A helical minibinder against a CID domain-containing protein from Tylenchina

The target sequence, which may represent one domain of the protein, was: MDSEVMITFNKALLSVTESKAPISKQKIFDITKAAMNAIRYFKHVVLAIEKFLVKCRSEHKLSGLYVMDSILRQAKKQYKHKDVFAPRFAVNLQNTFTNILTCDTNDRLKVVRVINLWQANEIFKDEK

The starting minibinder, 92 residues long, was: SKKSAAVSLFKIYVSLMIEKLDEILKKLEGGKKIDFEELEKWLEENEKEFYKQRKKVSGSDDNEELKKLIKDFAKLFKEVKKEIKEEKKDDQ

Computed backbone of the complex, before any changes:
Amino acid sequence: MDSEVMITFNKALLSVTESKAPISKQKIFDITKAAMNAIRYFKHVVLAIEKFLVKCRSEHKLSGLYVMDSILRQAKKQYKHKDVFAPRFAVNLQNTFTNILTCDTNDRLKVVRVINLWQANEIFKDEK
Amino acid sequence: SKKSAAVSLFKIYVSLMIEKLDEILKKLEGGKKIDFEELEKWLEENEKEFYKQRKKVSGSDDNEELKKLIKDFAKLFKEVKKEIKEEKKDDQ
Repeated sequence: MDSEVMITFNKALLSVTESKAPISKQKIFDITKAAMNAIRYFKHVVLAIEKFLVKCRSEHKLSGLYVMDSILRQAKKQYKHKDVFAPRFAVNLQNTFTNILTCDTNDRLKVVRVINLWQANEIFKDEK
Repeated sequence: SKKSAAVSLFKIYVSLMIEKLDEILKKLEGGKKIDFEELEKWLEENEKEFYKQRKKVSGSDDNEELKKLIKDFAKLFKEVKKEIKEEKKDDQ
């Protein structure tokens, strides 16, 4: 079933490949807004991002990670202990990073920077 | 569990750091030009993060792969810092 919010999110996500990397801050913001509007379908949102990261070209892997990062940070800010996105992304985290790490060589330090931020902010730690 | 996700993330992080440290070491040994200020800042930031995260995951699981990654990182990190000191000394 394709709800209006999921159609909007999927179009926003696909738009990552329609422009040059790196992804603009505005596009990250728009995709993040669409993901938050689709929170009742969070499993489909996460799956779409995971599939995007499997299929996209090496030049877009970092952009996909930035989208993932933006959603995780916004969800933690907005929902704290009630956040559903971090637990769902955690399920396939190793496989997701296997696909992210096929990124361009010059993007690998930027991937490290995102990982450092997630560790510092304890994105995947249970804070009940 | 969420603790398992944090361990997985740390393993990914350490693996990437080992790759990068090895690349840096090869450039230093090959005499390539490097921005030492930027490199030293990066090393300092990641040394702090590594030991902070290592403490959080220590004793969580019996993980031989993680133990090896930690050992390899510490060894390479020390070697890179040594080579930076040698290169800066020669530039004076």

The site on the target combined hydrophobic helical residues (Leu93, Phe97, Leu101, Leu109, Val111, Val112, Ile115 and Trp118) with polar ones (Gln94, Arg108, Asn116 and Gln119) and a loop bearing Phe124 and Asp126. The binder met it with its first two helices. All structures and binding outcomes described here came from computational prediction rather than measurement. Each variant was made from, and compared with, the best design up to that point, called the parent.

Variant 1. With leucine 9 changed to methionine, glutamate 49 to serine and lysine 56 to arginine, binding held steady in the model. In the binder's first helix, Met9 kept leucine's contacts with target Leu93, Phe97, Ile115, Trp118 and Gln119, but lost Phe124. In the second, Ser49 hydrogen-bonded to target Asn116 where glutamate had bonded to Gln119, and Arg56 preserved a salt bridge with target Glu122. Similar chemistry had apparently done similar work, and the parent stayed.

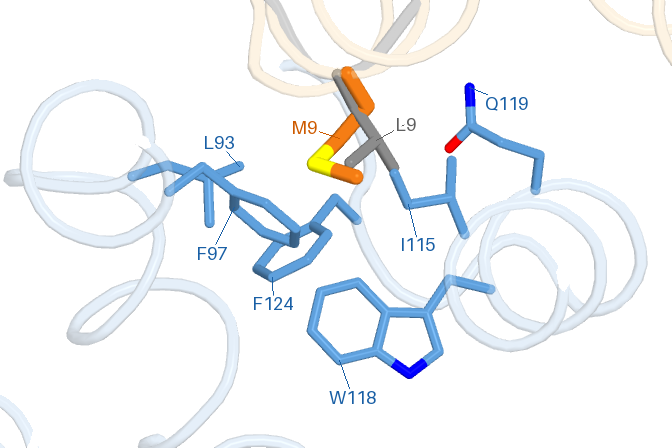
Leucine 9 to methionine among target Leu93, Phe97, Ile115, Trp118, Gln119 and Phe124, with the old side chain gray, the new one orange and target residues blue. Only one of the repeated predictions is pictured each time, with dashes for its possible hydrogen bonds; the discussion ignores those that don't recur across predictions.

Variant 2. Leucine 9 to tyrosine, together with methionine 17 to leucine, was predicted to reduce affinity sharply. The binder could not be placed reliably, so its new contacts were unknown. Since Met17 had only grazed target Val112, the likelier cause was a bulky, hydroxyl-bearing ring in the hydrophobic pocket that had held leucine.

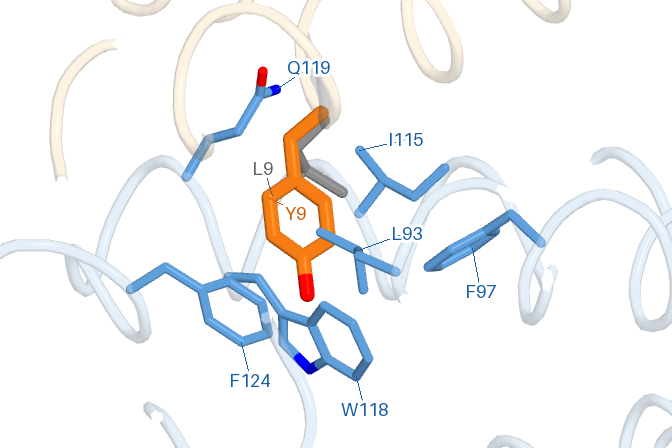
Leucine 9 to tyrosine, laid onto the parent's pose, near target Leu93, Phe97, Ile115 and Trp118.

Variant 3. Alanine 5 to tyrosine, tyrosine 13 to leucine and aspartate in place of glutamine 53 were modeled together and appeared to impair binding severely. No dependable arrangement emerged. In the parent, Ala5 had rested on target Phe124, Tyr13 had covered Val112, Ile115, Asn116 and Gln119, and Gln53 had bonded to the Gln119 backbone. Any of these disturbances could have been responsible.

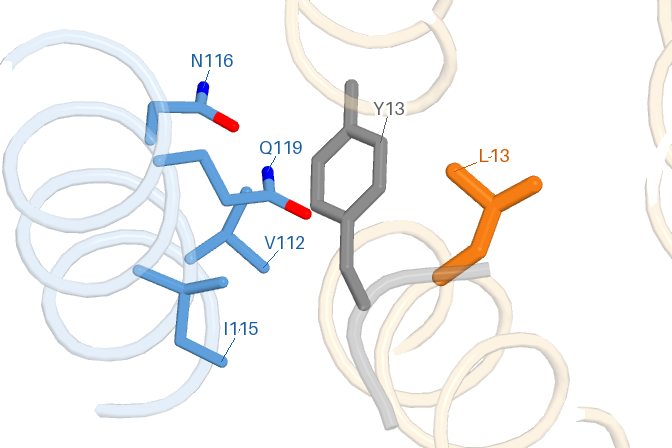
Tyrosine 13 to leucine, laid onto the parent's pose, beside target Val112, Ile115, Asn116 and Gln119.

Variant 4. With glutamine 53 changed to glutamate, predicted binding improved. Glu53 still lay against target Gln119 but could not donate a hydrogen bond to its backbone, a role that binder Lys56 took up. Meanwhile, binder Trp42 loosened from target Leu109, and binder Asn46 lost its bond to target Asn116. These contacts did not explain the gain. The variant became the parent.

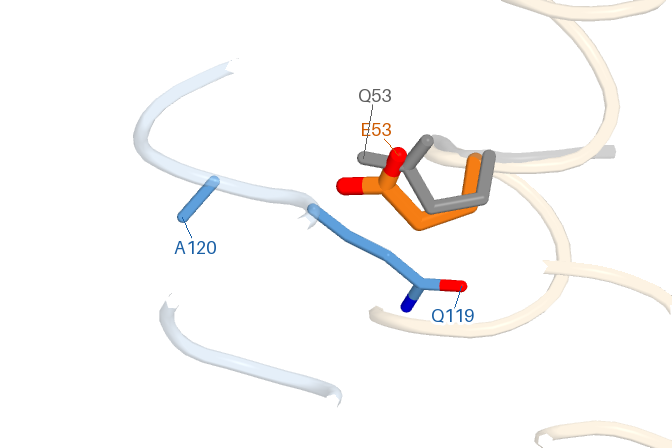
Glutamine 53 to glutamate beside target Gln119 and Ala120.

Variant 5. Tryptophan 42 to phenylalanine was tried, and modeled binding stayed about level. This second-helix tryptophan had only brushed target Leu109, and the smaller ring made no consistent contact. There had probably been little to lose, and the parent was kept.

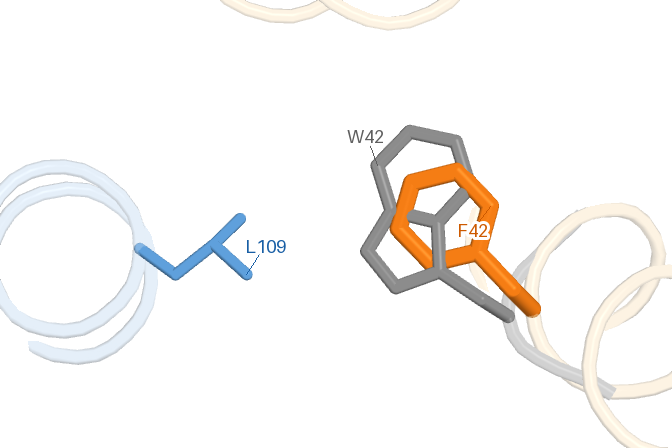
Tryptophan 42 to phenylalanine near target Leu109.

Variant 6. Alanine 5 to proline, tyrosine 13 to lysine and glutamate 49 to isoleucine were together predicted to enhance affinity. Lys13 kept tyrosine's packing against target Val112, Ile115 and Gln119 and added hydrogen bonds to Asn116 and Gln119. Lysine seemed suited to this boundary, with a hydrocarbon stem for the nonpolar surface and an amino tip for the amides. Pro5 retained target Phe124 but left Ala90, while Ile49 lay against Asn116 without glutamate's bond to Gln119. Binder Ser4 and the Ala6 backbone also gained bonds to target Asp126. The credit could not be divided, and all three mutations were carried forward.

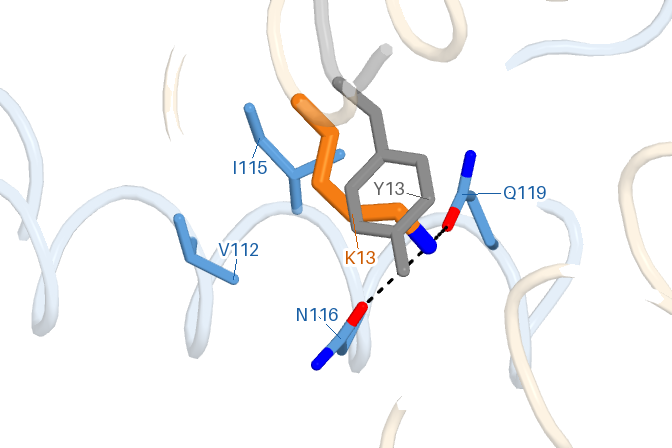
Tyrosine 13 to lysine beside target Val112, Ile115, Asn116 and Gln119.

Variant 7. The model next took glutamate 23 to aspartate with tryptophan 42 to phenylalanine, and binding appeared essentially unaffected. Neither acid at first-helix position 23 engaged the target consistently. Phe42 now settled against target Leu109, which tryptophan had scarcely reached, but this brought no clear benefit and neither mutation was kept.

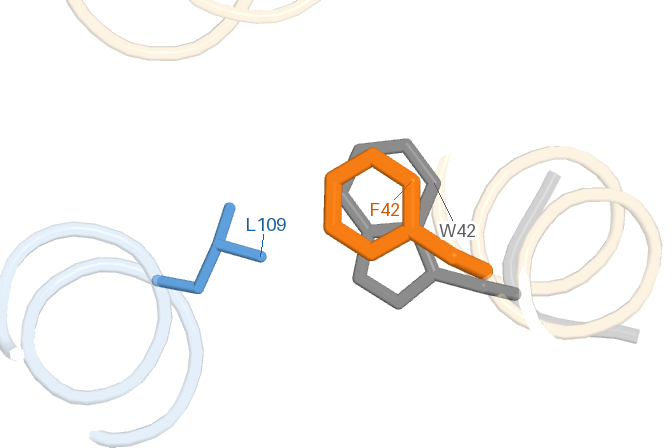
Tryptophan 42 to phenylalanine next to target Leu109.

Variant 8. Binding with lysine 13 changed to phenylalanine worsened in the prediction. The ring kept only target Val112, giving up Ile115 and the hydrogen bonds to Asn116 and Gln119, and binder Leu9 lost target Phe124. Made alone, this mutation suggested that hydrophobic bulk could not replace lysine's reach and polar tip.

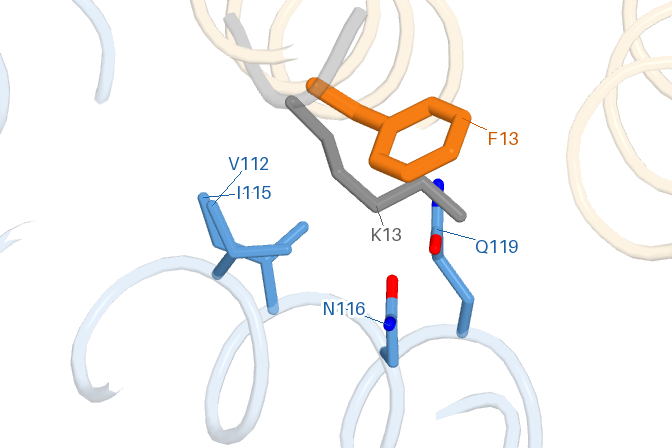
Lysine 13 to phenylalanine beside target Val112, Ile115, Asn116 and Gln119.

Variant 9. Leucine 9 to isoleucine was tried with leucine 16 to alanine, and modeled binding dropped steeply. No trustworthy complex was obtained. Leu9 had filled its pocket, and Leu16, two helical turns along, had covered target Leu101, Arg108, Val111 and Val112. Reshaping one hydrophobic anchor while truncating the other plausibly removed too much packing, although their shares were unknown.

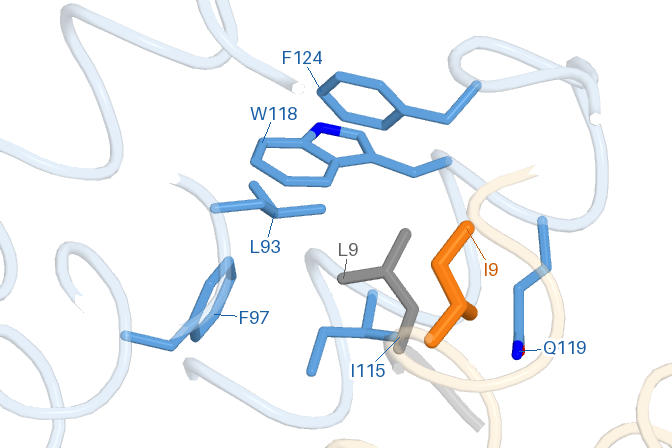
Leucine 9 to isoleucine, laid onto the parent's pose, near target Leu93, Phe97, Ile115 and Trp118.

Variant 10. Serine 8 to histidine with lysine 20 to phenylalanine was expected to enhance affinity over the parent. In the first helix, His8 packed against target Gln94, which serine had hardly reached. Phe20 took over lysine's contact with target Leu109, offering a nonpolar ring to a nonpolar partner. Either or both could have helped, and the pair entered the new parent.

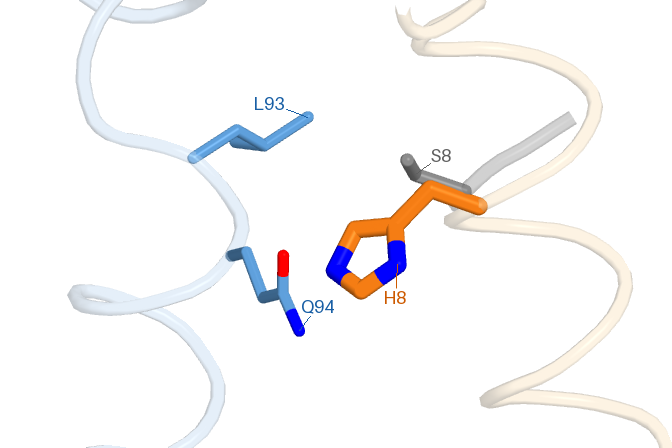
Serine 8 to histidine near target Leu93 and Gln94.

Variant 11. When leucine 9 to alanine and phenylalanine 10 to tryptophan were modeled, binding appeared greatly impaired. Ala9 merely grazed target Ile115 and no longer reached Leu93, Phe97, Trp118 or Phe124. Trp10, like the phenylalanine before it, only skimmed target Gln119. The emptied pocket was the most likely cause.

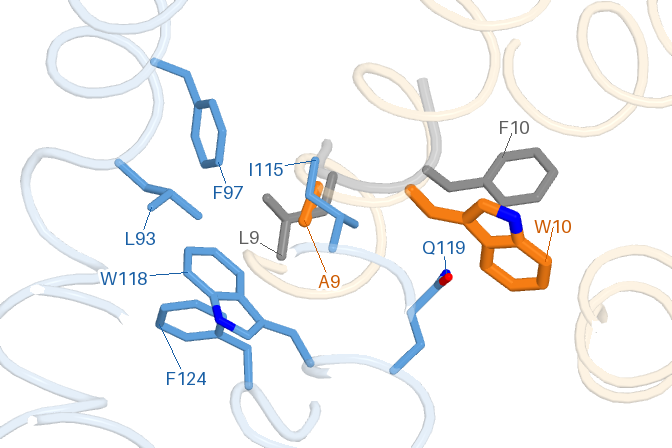
Leucine 9 to alanine and phenylalanine 10 to tryptophan near target Phe97, Ile115, Trp118 and Gln119.

Variant 12. With alanine 6 changed to arginine, glutamate 19 to aspartate and glutamate 53 to tyrosine, predicted binding held. Arg6 reached further than alanine, bonding to the backbone of target Phe124 and lying against Asp126. Asp19 preserved the salt bridge with target Arg108, and Tyr53 added bonds to the target backbone at Gln119 and Ala120. The extra hydrogen bonds brought no net gain, perhaps because water competed for them, and the parent stayed.

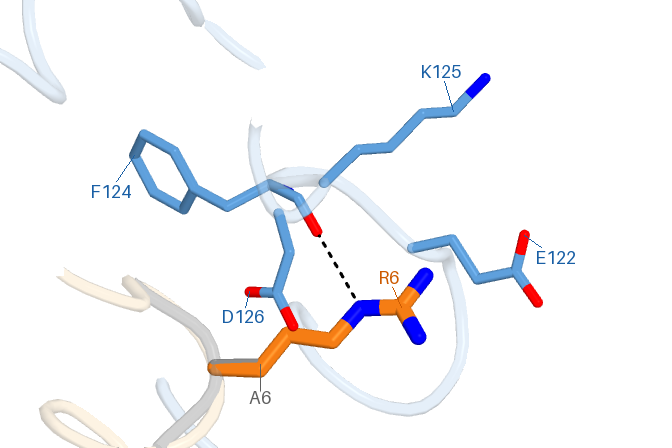
Alanine 6 to arginine near target Glu122, Phe124, Lys125 and Asp126.

Variant 13. Asparagine 46 to glutamine was tried, and binding fell markedly in the model. The parent's Asn46, in the second helix, was again hydrogen-bonded to target Asn116. Gln46 kept that bond, although binder His8 lost target Gln94. The longer side chain may have shifted the binder, but the contacts did not account for so large a loss.

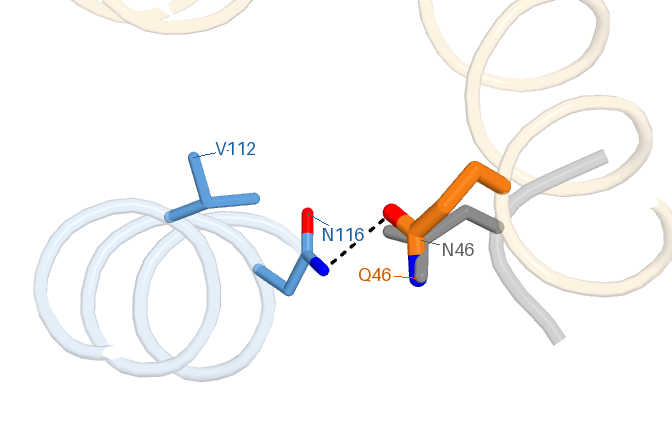
Asparagine 46 to glutamine beside target Val112 and Asn116.

Variant 14. Tryptophan 42 to phenylalanine, made in the current parent, was predicted to reduce affinity. Both rings packed against target Leu109, so the contacts gave no direct explanation. Unlike in variants 5 and 7, however, the parent's tryptophan was properly engaged, as was binder Phe20 on the same leucine. The larger ring may have mattered only in this setting.

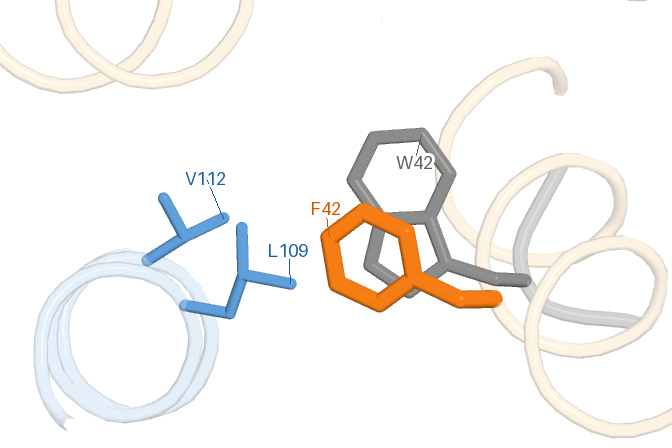
Tryptophan 42 to phenylalanine near target Leu109 and Val112.

Variant 15. Lysine 13 to alanine and lysine 56 to glutamine, modeled together, appeared to weaken binding greatly. Ala13 retained target Ile115 but lost Val112 and the bonds to Asn116 and Gln119. Position 56 had little contact before or after, so the loss probably arose at position 13, in agreement with variant 8.

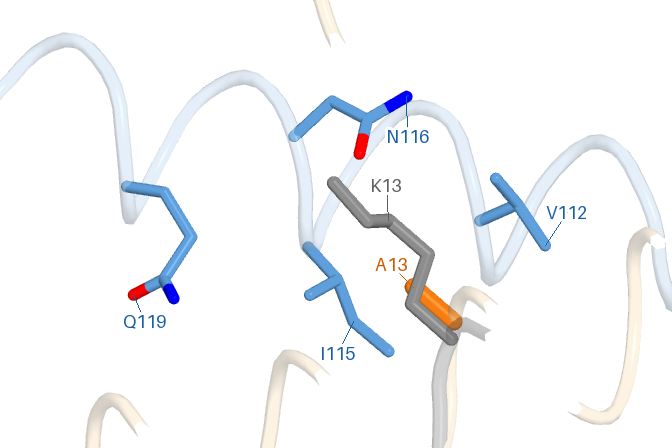
Lysine 13 to alanine beside target Val112, Ile115, Asn116 and Gln119.

Variant 16. With lysine 3 changed to glutamate and isoleucine 49 to valine, computed binding was about the same. Binder position 3, in a loop, made no lasting contact with either charge. Val49 only brushed target Asn116 and Gln119, whereas isoleucine had packed against Asn116. That packing seemed dispensable, but the parent was retained.

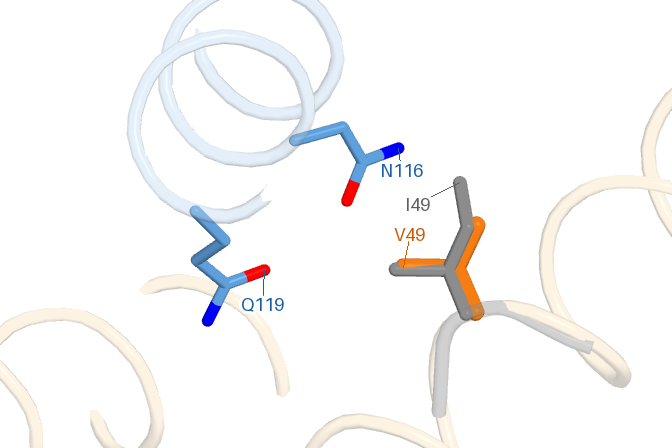
Isoleucine 49 to valine near target Asn116 and Gln119.

Variant 17. Leucine 9 to valine was tried with glutamate 53 to phenylalanine, and predicted binding dropped heavily. Val9 kept only target Phe124, and Phe53 drew away from Gln119. Binder Ile12 also lost target Leu101 and Ile115, and a new salt bridge from binder Glu23 to target Arg108 did not compensate. Since an aromatic ring at position 53 had been tolerated in variant 12, valine's short reach was the stronger suspect.

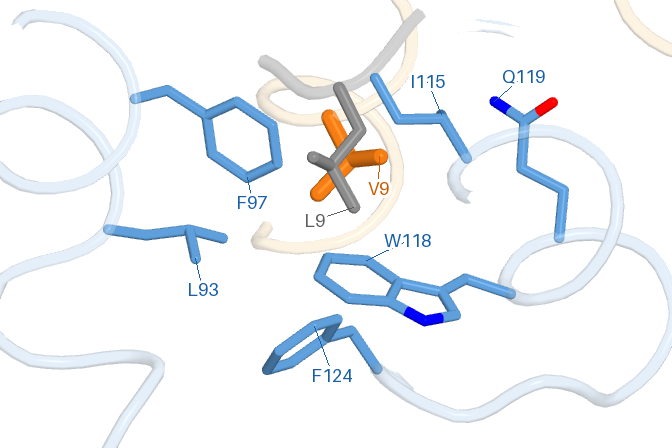
Leucine 9 to valine near target Leu93, Phe97, Ile115, Trp118 and Phe124.

Variant 18. Isoleucine 12 to valine with serine 15 to phenylalanine was predicted to enhance affinity. Although smaller, Val12 kept the first helix's contacts with target Phe97, Leu101 and Ile115. Phe15 lightly touched target Arg108, whereas serine had made no regular contact. Such small differences did not clearly explain the gain or assign it to either mutation. Both were kept.

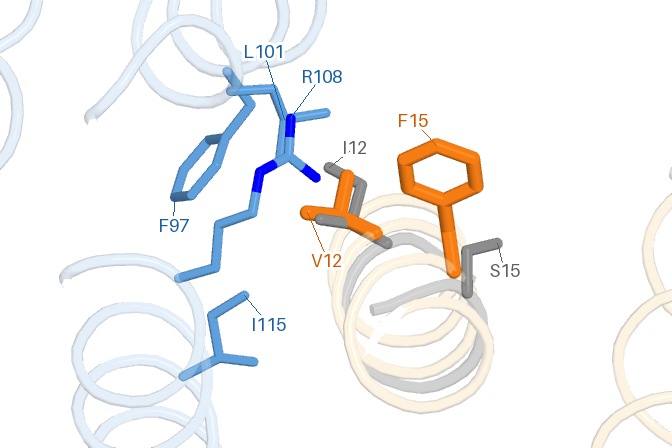
Isoleucine 12 to valine and serine 15 to phenylalanine near target Phe97, Leu101, Arg108 and Ile115.

Variant 18 was the best design overall, with a confidently modeled interface and far better predicted binding than the start. It combined the mutations of variants 4, 6, 10 and 18 in this sequence: SKKSPAVHLFKVKVFLMIEFLDEILKKLEGGKKIDFEELEKWLEENEKIFYKERKKVSGSDDNEELKKLIKDFAKLFKEVKKEIKEEKKDDQ

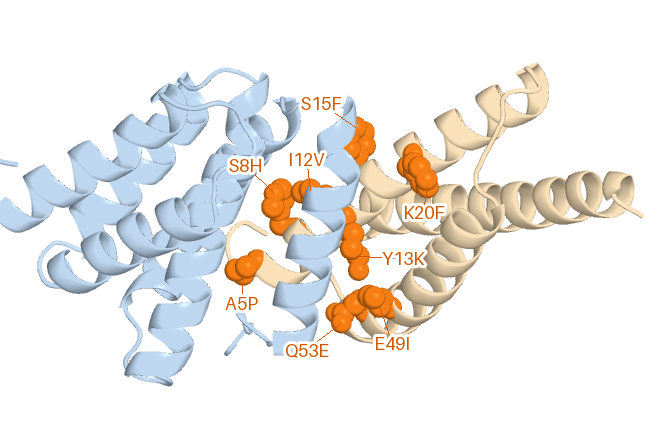
The final complex, with the target pale blue, the binder pale orange and side chains that differ from the start as orange spheres.

For this target, the predictions favored a first helix with aliphatic side chains at positions 9, 12 and 16, covering the hydrophobic surface around target Phe97, Leu101, Val112 and Ile115. Leucine suited position 9, and methionine was tolerated. Every variant with tyrosine, isoleucine, valine or alanine there fared far worse, though each carried another mutation. Valine sufficed at 12, and leucine was best left at 16. Position 13 favored lysine, which could pack on the same surface while bonding to target Asn116 and Gln119.

Around that core, the favored design placed an acid at 19 against target Arg108, aromatic rings at 20 and 42 against Leu109, asparagine at 46 against Asn116, and glutamate at 53 against Gln119. Pro5, His8, Phe15 and Ile49 were supported only as parts of combinations. The predictions argued against shrinking the hydrophobic anchors at 9 and 16, removing the polar tip at 13, lengthening Asn46, or reducing Trp42 once it was packed against the target.